The target is an AbrB/MazE/SpoVT family DNA-binding domain-containing protein from Hyphomicrobiales: MMRIRSARPVLQAPSPRGFRTRAKFNIQVTDDLMICDCTLVEAPDGRVILYGPGREGNSLSVSPETRREIVEMALAAVEMKHAAAAI

The starting binder is an antibody Fv, numbered sequentially along each chain: VH: EVQLVQSGAEVKKPGESLKISCKGSGYSFTRLWIGWVRQMPGKGLEWMGDIDLDNSKTTYSEKFKVQVTISADKSISTAYLQWSSLKASDTAMYYCARTFYNVLTKTRIFQFYWGQGTLVTVSS VL: DIVMTQTPLSLSVTPGQPASISCRSSQSLVDSYGKSYLHWYLQKPGQSPQLLIYKNSNQASGVPDRFSGSGSGTDFTLKISRVEAEDVGVYYCSQSLNDRGTFGQGTKVEIK

Folding the sequences together gives this model.
């Protein structure tokens, strides 16, 4: 079962073009396979973009359904970590 | 530091109005949706409805939609639950909770952080 | 409204032993992508509820591995592989299909 590992928020101002890095994390795809250094980026229009490791847009290809799941799980992990730290 | 802080306990008489609050603090990485949940003495949890603090869009449980009003003031990150005329049967603990919002599917899924609760007692 | 039915309503468990709580929904909780909108919460004595499991099988942050969720469609189970004293409280299942929520009646878990 796919899991999100090491999720952490990125609290940075938007770039000049309005893009904001929101989170960094790893994807545990299976017990034996992890994709490291994935990123969620918020576009100026509010869309959330999933990037894999390395150069923008060319290192991770997933189905639309899997992308939605990864983004949901990563945001949930970051939100829960932020709430727990506030306590 | 608590992400949701609710207003204090209330003791009221039947027929009185009441507005209780739930103030969010800290940063949110998703849309801030606040849900309200009732727990009558010795009973279980009942979802009442939720509100998007950004645009005040609300969704109500059928049971509660004519009994309460849910509102928000986004300038202070606060959601409200209010009654125009309290009944003794409104005696309960009221929780607010952050509802996780999936920005891709635009759905609200689960409550991952809960306020401390506001006890409302309505008695003659 | 979708009715959520929990069994048992009360459970007394010897420390270190497994526990299992069942939740049934009046209609399927599966979305068009095959994912179940079924969640589990624990309310410890005197505390606010806390999320344990979301979407059937995903552990919330900080939740011990001894908690697991399984099931599909209308039948769901929360398992505690080895119950500890800190696990006492009332467990609720909940659904959030179509942005509307309902809770089960709760299952009180005690140590004996």

The site lies mainly along a helical stretch of the target, from Glu65 to Ala85, where acidic Glu69, Glu72 and Glu79 sit among nonpolar Leu75, Ala76, Val78 and Met80. Nearby, a target strand contributes Arg22 and a loop contributes Pro9. In the starting design, CDR-H1 sits near Arg22 and Glu79, CDR-H3 lies along the helical face, and the light chain meets Glu69, Glu72 and Met80. All structures and binding effects here are computed and would need confirming by experiment.

What happens when heavy-chain T105Y is combined with light-chain Y54E + S61F?

Prediction: Binding is expected to be weaker than in the starting design. Light-chain Tyr54 and Ser61 originally rest against target Met80, while heavy-chain Thr105 only grazes target Arg68. A charged glutamate may be a poor partner for methionine, but the mutant cannot be placed reliably, and no single mutation can be blamed.

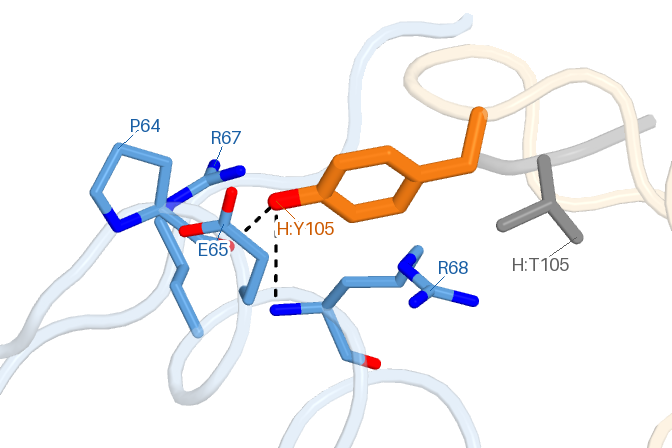
Heavy-chain T105Y is shown near target Glu65 and Arg68, with the old side chain gray, the new one orange and target residues blue. Throughout, dashed lines are the polar contacts of just the one model drawn; some don't hold up in repeat predictions, and the text doesn't count them.

How does heavy-chain F29M, in CDR-H1, compare with the starting design?

Prediction: Predicted binding is about the same, so Phe29 stays. Methionine keeps the packing against target Arg22, Val78 and Glu79 and adds Leu75, but gives up Pro9, Leu11, His82 and a backbone hydrogen bond to Arg22. The gains and losses of this flexible side chain plausibly cancel.

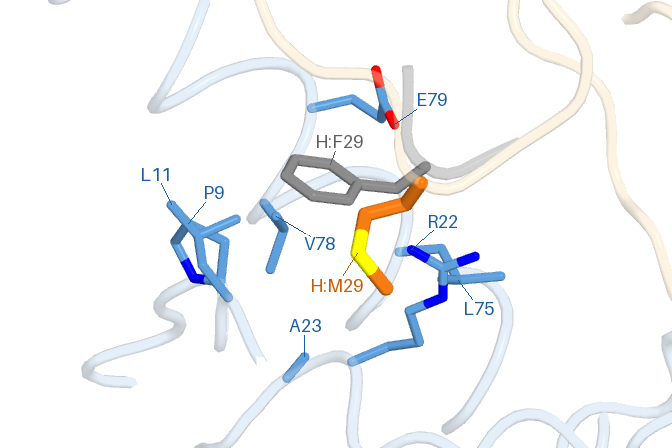
Heavy-chain F29M is shown among target Pro9, Leu11, Arg22, Leu75, Val78 and Glu79.

What does light-chain K55Y do in CDR-L2?

Prediction: This mutation is expected to hurt. Lys55 lies against target Glu72 and forms a salt bridge with it. Where the tyrosine would sit is uncertain, but it carries no positive charge, so losing that pairing is the likely cost.

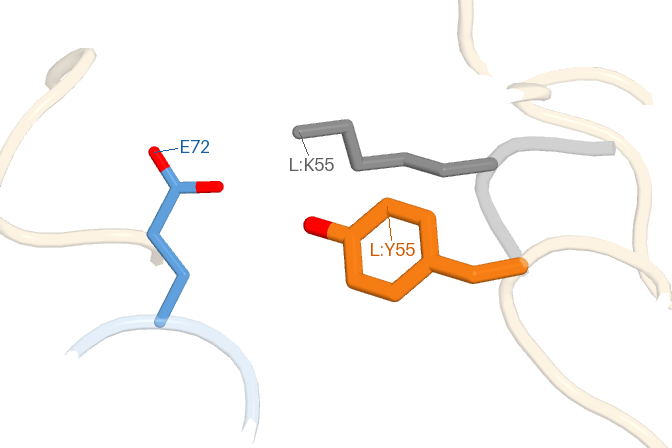
Light-chain K55Y is shown beside target Glu72.

How does the design respond to heavy-chain F29I?

Prediction: Predicted binding is much stronger, and this mutant becomes the best design so far. Like phenylalanine, Ile29 makes backbone hydrogen bonds to target Arg22 and Glu79 and packs against both, as well as Val78. It trades Pro9, Leu11 and His82 for Leu75. Nearby, heavy-chain Tyr27 gains a hydrogen bond to target Arg22, while heavy-chain Thr30 loses its packing and backbone hydrogen bond with Glu79. Compact, beta-branched isoleucine may fit the helix while holding the loop near Arg22, a combination methionine seems to manage less well.

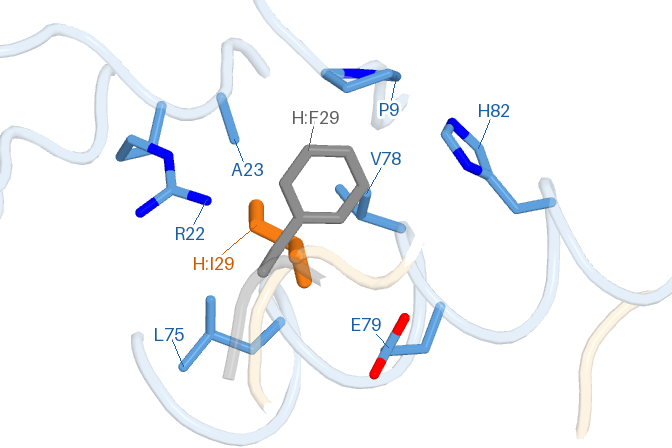
Heavy-chain F29I is shown with target Arg22, Leu75, Val78 and Glu79.

With F29I carried forward, what follows from heavy-chain F100V with light-chain Y33N + A60M?

Prediction: The combination is expected to hurt badly. Beforehand, heavy-chain Phe100 covers target Glu72, Leu75, Ala76 and Glu79, light-chain Tyr33 leans on target Arg68, and light-chain Ala60 just reaches target Met80. Replacing both rings with smaller groups probably removes useful packing, though there is no dependable structure to confirm it.

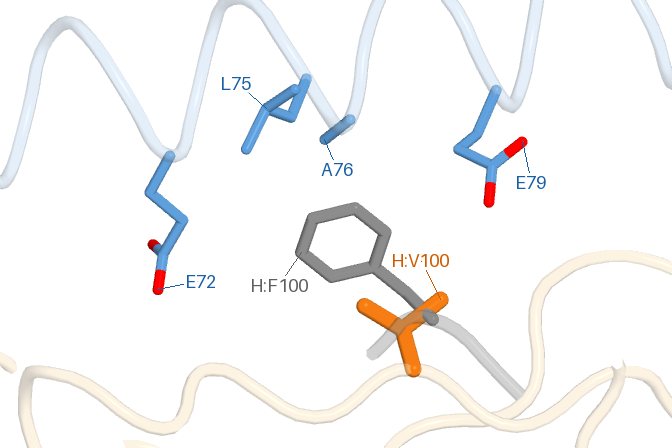
Heavy-chain F100V is laid onto the earlier design's pose, beside target Glu72, Leu75, Ala76 and Glu79.

What is the effect of heavy-chain S28T?

Prediction: Predicted binding is weaker than in the best design so far. Serine and threonine both hydrogen-bond to target Glu79. The mutant even adds a backbone hydrogen bond from heavy-chain Thr30 to that glutamate, and packing between light-chain Lys35 and target Glu69. The contacts do not explain the decline.

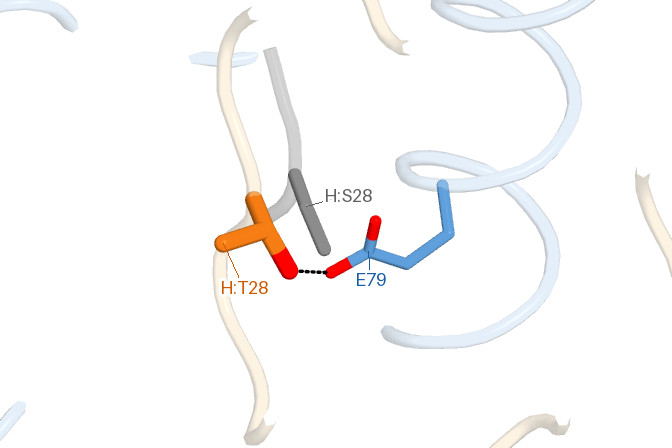
Heavy-chain S28T is shown next to target Glu79.

How does heavy-chain S28H + F100Y + F112Y fare?

Prediction: Much weaker binding is predicted. The mutations replace the serine that hydrogen-bonds to target Glu79 and add hydroxyls to rings lying on the helix, Phe100 by target Leu75 and Ala76, and Phe112 by target Met80 and Ala83. Burying a hydroxyl without a partner is costly and could contribute, but the mutant's arrangement is unresolved and the effects cannot be separated.

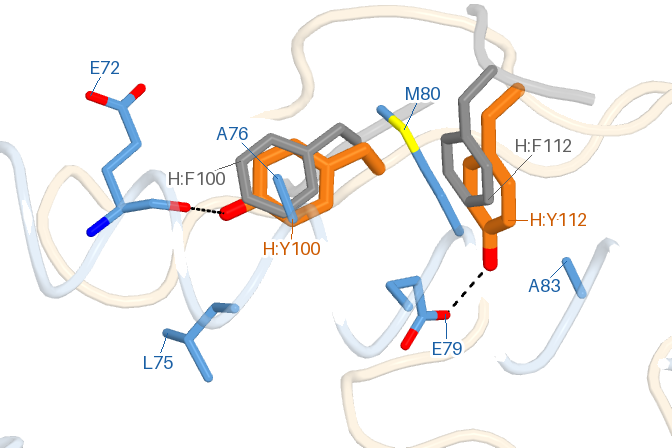
Heavy-chain F100Y + F112Y is shown with target Glu72, Leu75, Ala76, Glu79, Met80 and Ala83.

What comes of heavy-chain T30N together with light-chain V30L + S96G?

Prediction: These mutations are expected to hurt considerably. Heavy-chain Thr30 touches target Leu75 and hydrogen-bonds to Glu79, whereas asparagine leaves Leu75 and meets Glu79 through packing and a backbone hydrogen bond. Heavy-chain Ile29 stops packing against Glu79, although contacts appear elsewhere with target Val48, Glu65 and Ala76. Neither light-chain position touches the target steadily before or after, yet either could alter loop shape, so the cause remains open.

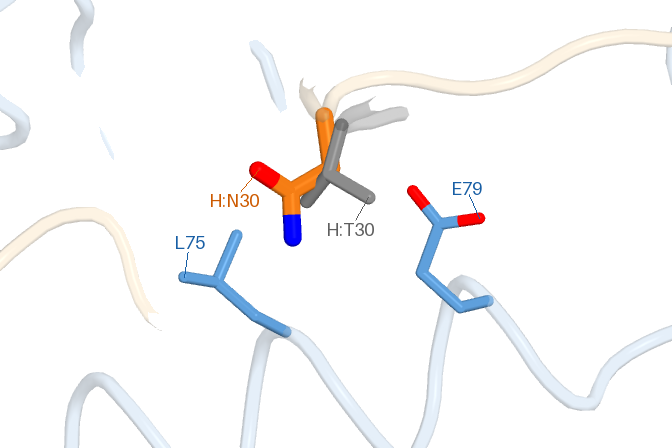
Heavy-chain T30N is shown with target Leu75 and Glu79.

How does heavy-chain R31N affect binding?

Prediction: Predicted binding is far weaker. Arg31 only brushes target Glu79, and the mutant has no trustworthy placement, so direct contacts explain little. Arginine might support the loop or offer longer-range attraction to the acidic helix.

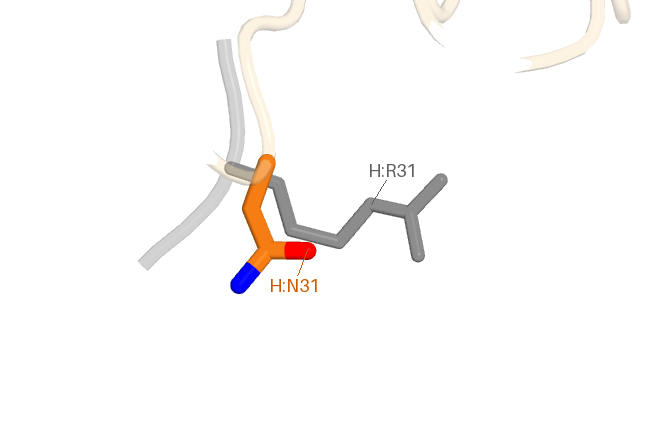
Heavy-chain R31N is laid onto the earlier design's pose, with no target residue close enough to be drawn.

What about heavy-chain F100R + V103L with light-chain Y54W?

Prediction: This set is expected to hurt greatly. It puts a charge where heavy-chain Phe100 covers target Leu75 and Ala76. It also enlarges heavy-chain Val103, which skims target Val48 and Leu75, and light-chain Tyr54, which rests on target Met80. Lost nonpolar packing or crowding could be responsible, but the new contacts cannot be assigned.

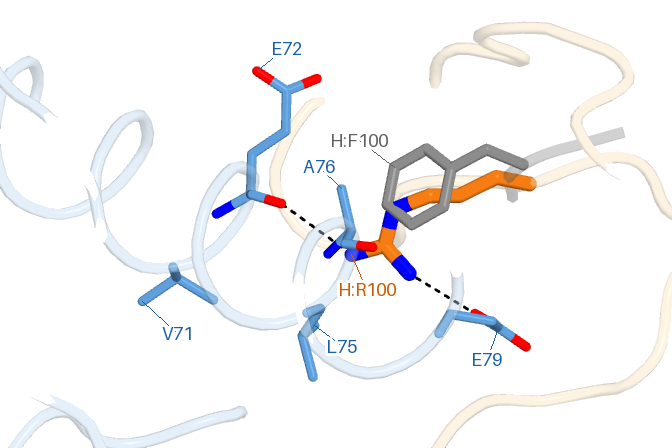
Heavy-chain F100R is shown with target Val71, Glu72, Leu75, Ala76 and Glu79.

What happens with heavy-chain I29L, which swaps one isomer for another?

Prediction: Binding is expected to weaken, so Ile29 stays. Leucine retains contact with target Val78 and the backbone hydrogen bond to Glu79, but loses the bond to Arg22 and the packing against Arg22, Leu75 and Glu79. A new backbone hydrogen bond from heavy-chain Thr30 to Glu79 apparently does not compensate. Where the side chain branches seems to matter, since its size is unchanged.

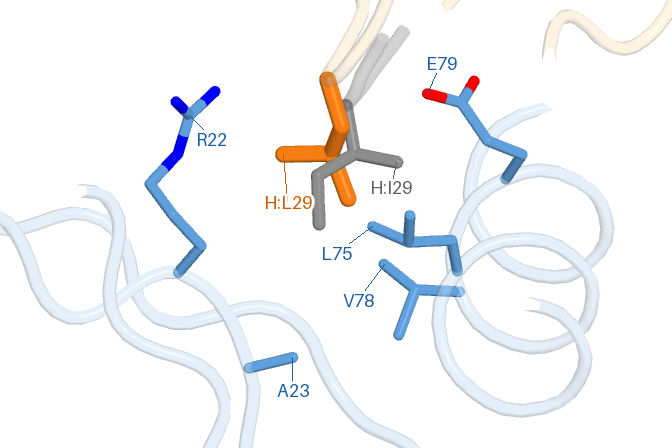
Heavy-chain I29L is shown among target Arg22, Leu75, Val78 and Glu79.

How does light-chain K35H, in CDR-L1, compare with the best design so far?

Prediction: Its predicted binding is much weaker. Lys35 forms a salt bridge with target Glu69. Histidine is shorter and mostly uncharged at neutral pH, so it probably cannot sustain that pairing, although its own position is uncertain.

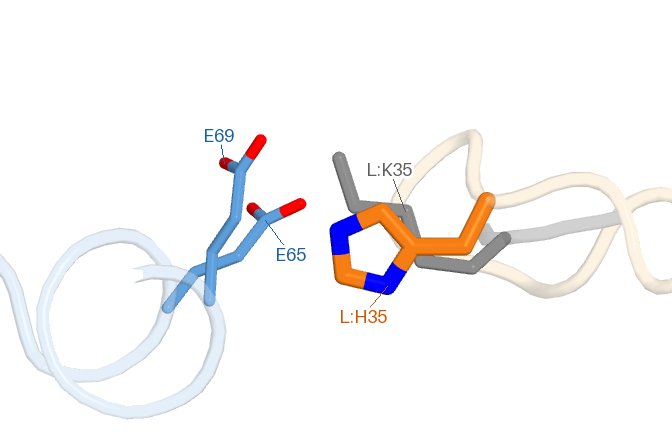
Light-chain K35H is shown near target Glu65 and Glu69.

What does heavy-chain Y27E do?

Prediction: It is expected to hurt substantially. Tyr27 lies against target Pro9 and Leu11 and hydrogen-bonds to Arg22, while glutamate makes only glancing contact with Leu11 and His82 and forms no salt bridge with Arg22. Contacts gained elsewhere, with target Val48, Glu79 and Ala86, seem unable to replace a ring on this nonpolar patch.

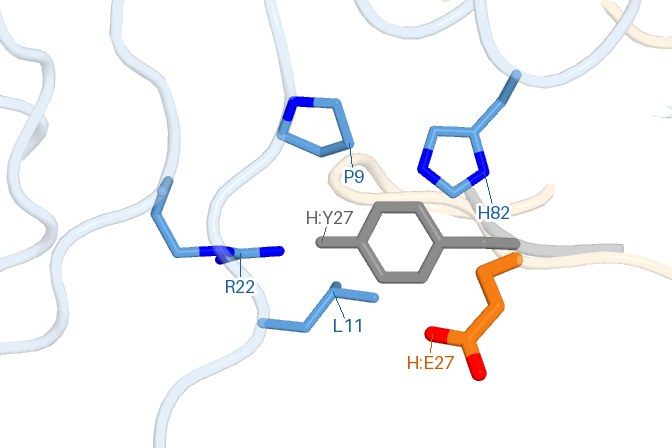
Heavy-chain Y27E is shown with target Pro9, Leu11, Arg22 and His82.

What is the result of heavy-chain I29L + N102S + V103P?

Prediction: Together they are expected to help, and this mutant becomes the best design so far. Leu29 again keeps only its Val78 packing and backbone hydrogen bond to Glu79 on the target. Ser102 preserves asparagine's hydrogen bond and packing with target Glu72, and Pro103 settles against target Leu75, which valine hardly reaches. Heavy-chain Leu104 gains packing against Glu72 as light-chain Lys55 loses it, and heavy-chain Tyr27 and Thr30 lose hydrogen bonds to target Arg22 and Glu79, respectively.

Because I29L alone is predicted to hurt, the benefit presumably comes from N102S, V103P or both. Proline may stiffen CDR-H3 in a suitable shape, but its share is not isolated.

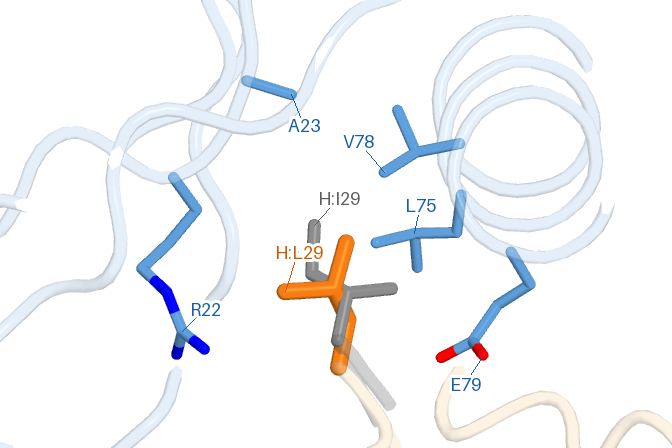
Heavy-chain I29L is shown in this combined mutant, near target Arg22, Leu75, Val78 and Glu79.

With N102S + V103P carried forward, what does heavy-chain L29I do?

Prediction: Predicted binding is stronger, making this the best design so far. Isoleucine recovers the backbone hydrogen bond to target Arg22 and the packing against Arg22, Leu75 and Glu79. It outperforms leucine with either version of CDR-H3, which suggests a preference for its local shape.

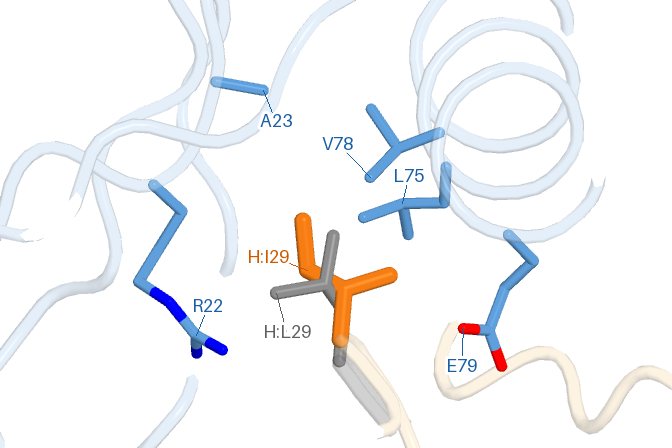
Heavy-chain L29I is shown with target Arg22, Leu75, Val78 and Glu79.

How does light-chain Y33H fare?

Prediction: Predicted binding is essentially unchanged, so Tyr33 stays. Both rings rest against target Arg68, and histidine adds a hydrogen bond to it, while heavy-chain Tyr27 gains contact with target Pro9. A new hydrogen bond may bring little when it merely replaces one to water.

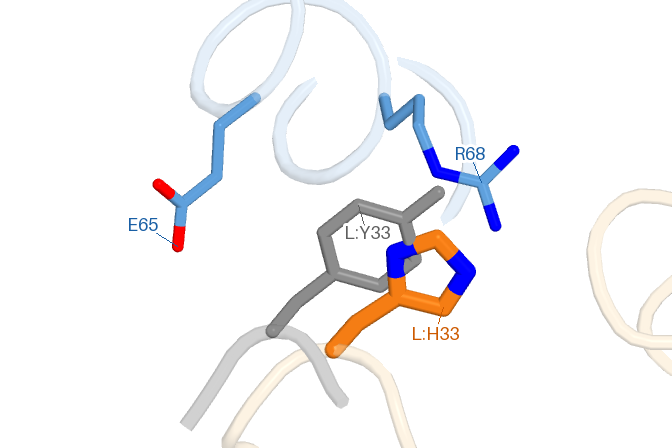
Light-chain Y33H is shown beside target Glu65 and Arg68.

The best design overall carries heavy-chain F29I + N102S + V103P, and its predicted binding is much stronger than that of the starting design: VH: EVQLVQSGAEVKKPGESLKISCKGSGYSITRLWIGWVRQMPGKGLEWMGDIDLDNSKTTYSEKFKVQVTISADKSISTAYLQWSSLKASDTAMYYCARTFYSPLTKTRIFQFYWGQGTLVTVSS VL: DIVMTQTPLSLSVTPGQPASISCRSSQSLVDSYGKSYLHWYLQKPGQSPQLLIYKNSNQASGVPDRFSGSGSGTDFTLKISRVEAEDVGVYYCSQSLNDRGTFGQGTKVEIK

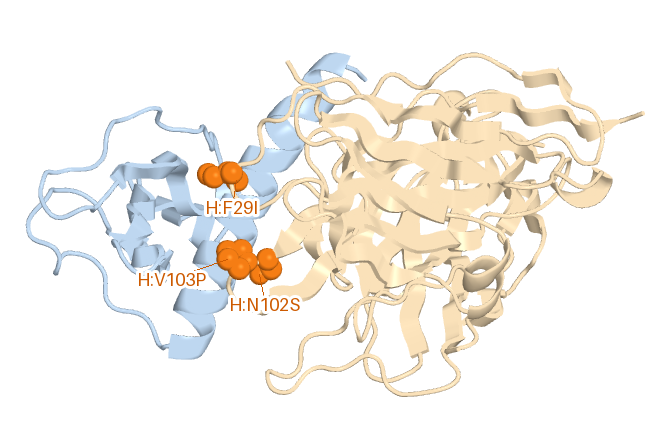
The whole final complex is shown with the target pale blue, the binder pale orange and the side chains that differ from the start as orange spheres.

The predictions favor a binder that covers the nonpolar face of the target helix and supplies partners for its glutamates. In CDR-H1, isoleucine is preferred over phenylalanine, methionine or leucine at position 29, where it alone combines packing against target Leu75 with backbone hydrogen bonds to Arg22 and Glu79. Around it, the predictions support keeping aromatic Tyr27, small polar Ser28 and positive Arg31.

In CDR-H3, the confidently modelled final interface uses the nonpolar rings of Phe100 and Phe112 to cover target Leu75, Ala76, Met80 and Ala83. Ser102 and Pro103 are favored as a pair, meeting target Glu72 and Leu75. Long, positive side chains match the acids: light-chain Lys35 with target Glu69, light-chain Lys55 with Glu72, and heavy-chain Arg98, which is never varied, with Glu79. Light-chain position 33 accepts tyrosine or histidine.

The predictions argue against removing those lysine charges or putting an acid at heavy-chain position 27. Shrinking, charging or adding a hydroxyl to heavy-chain Phe100 also looks unfavorable, though that evidence comes only from combined mutations.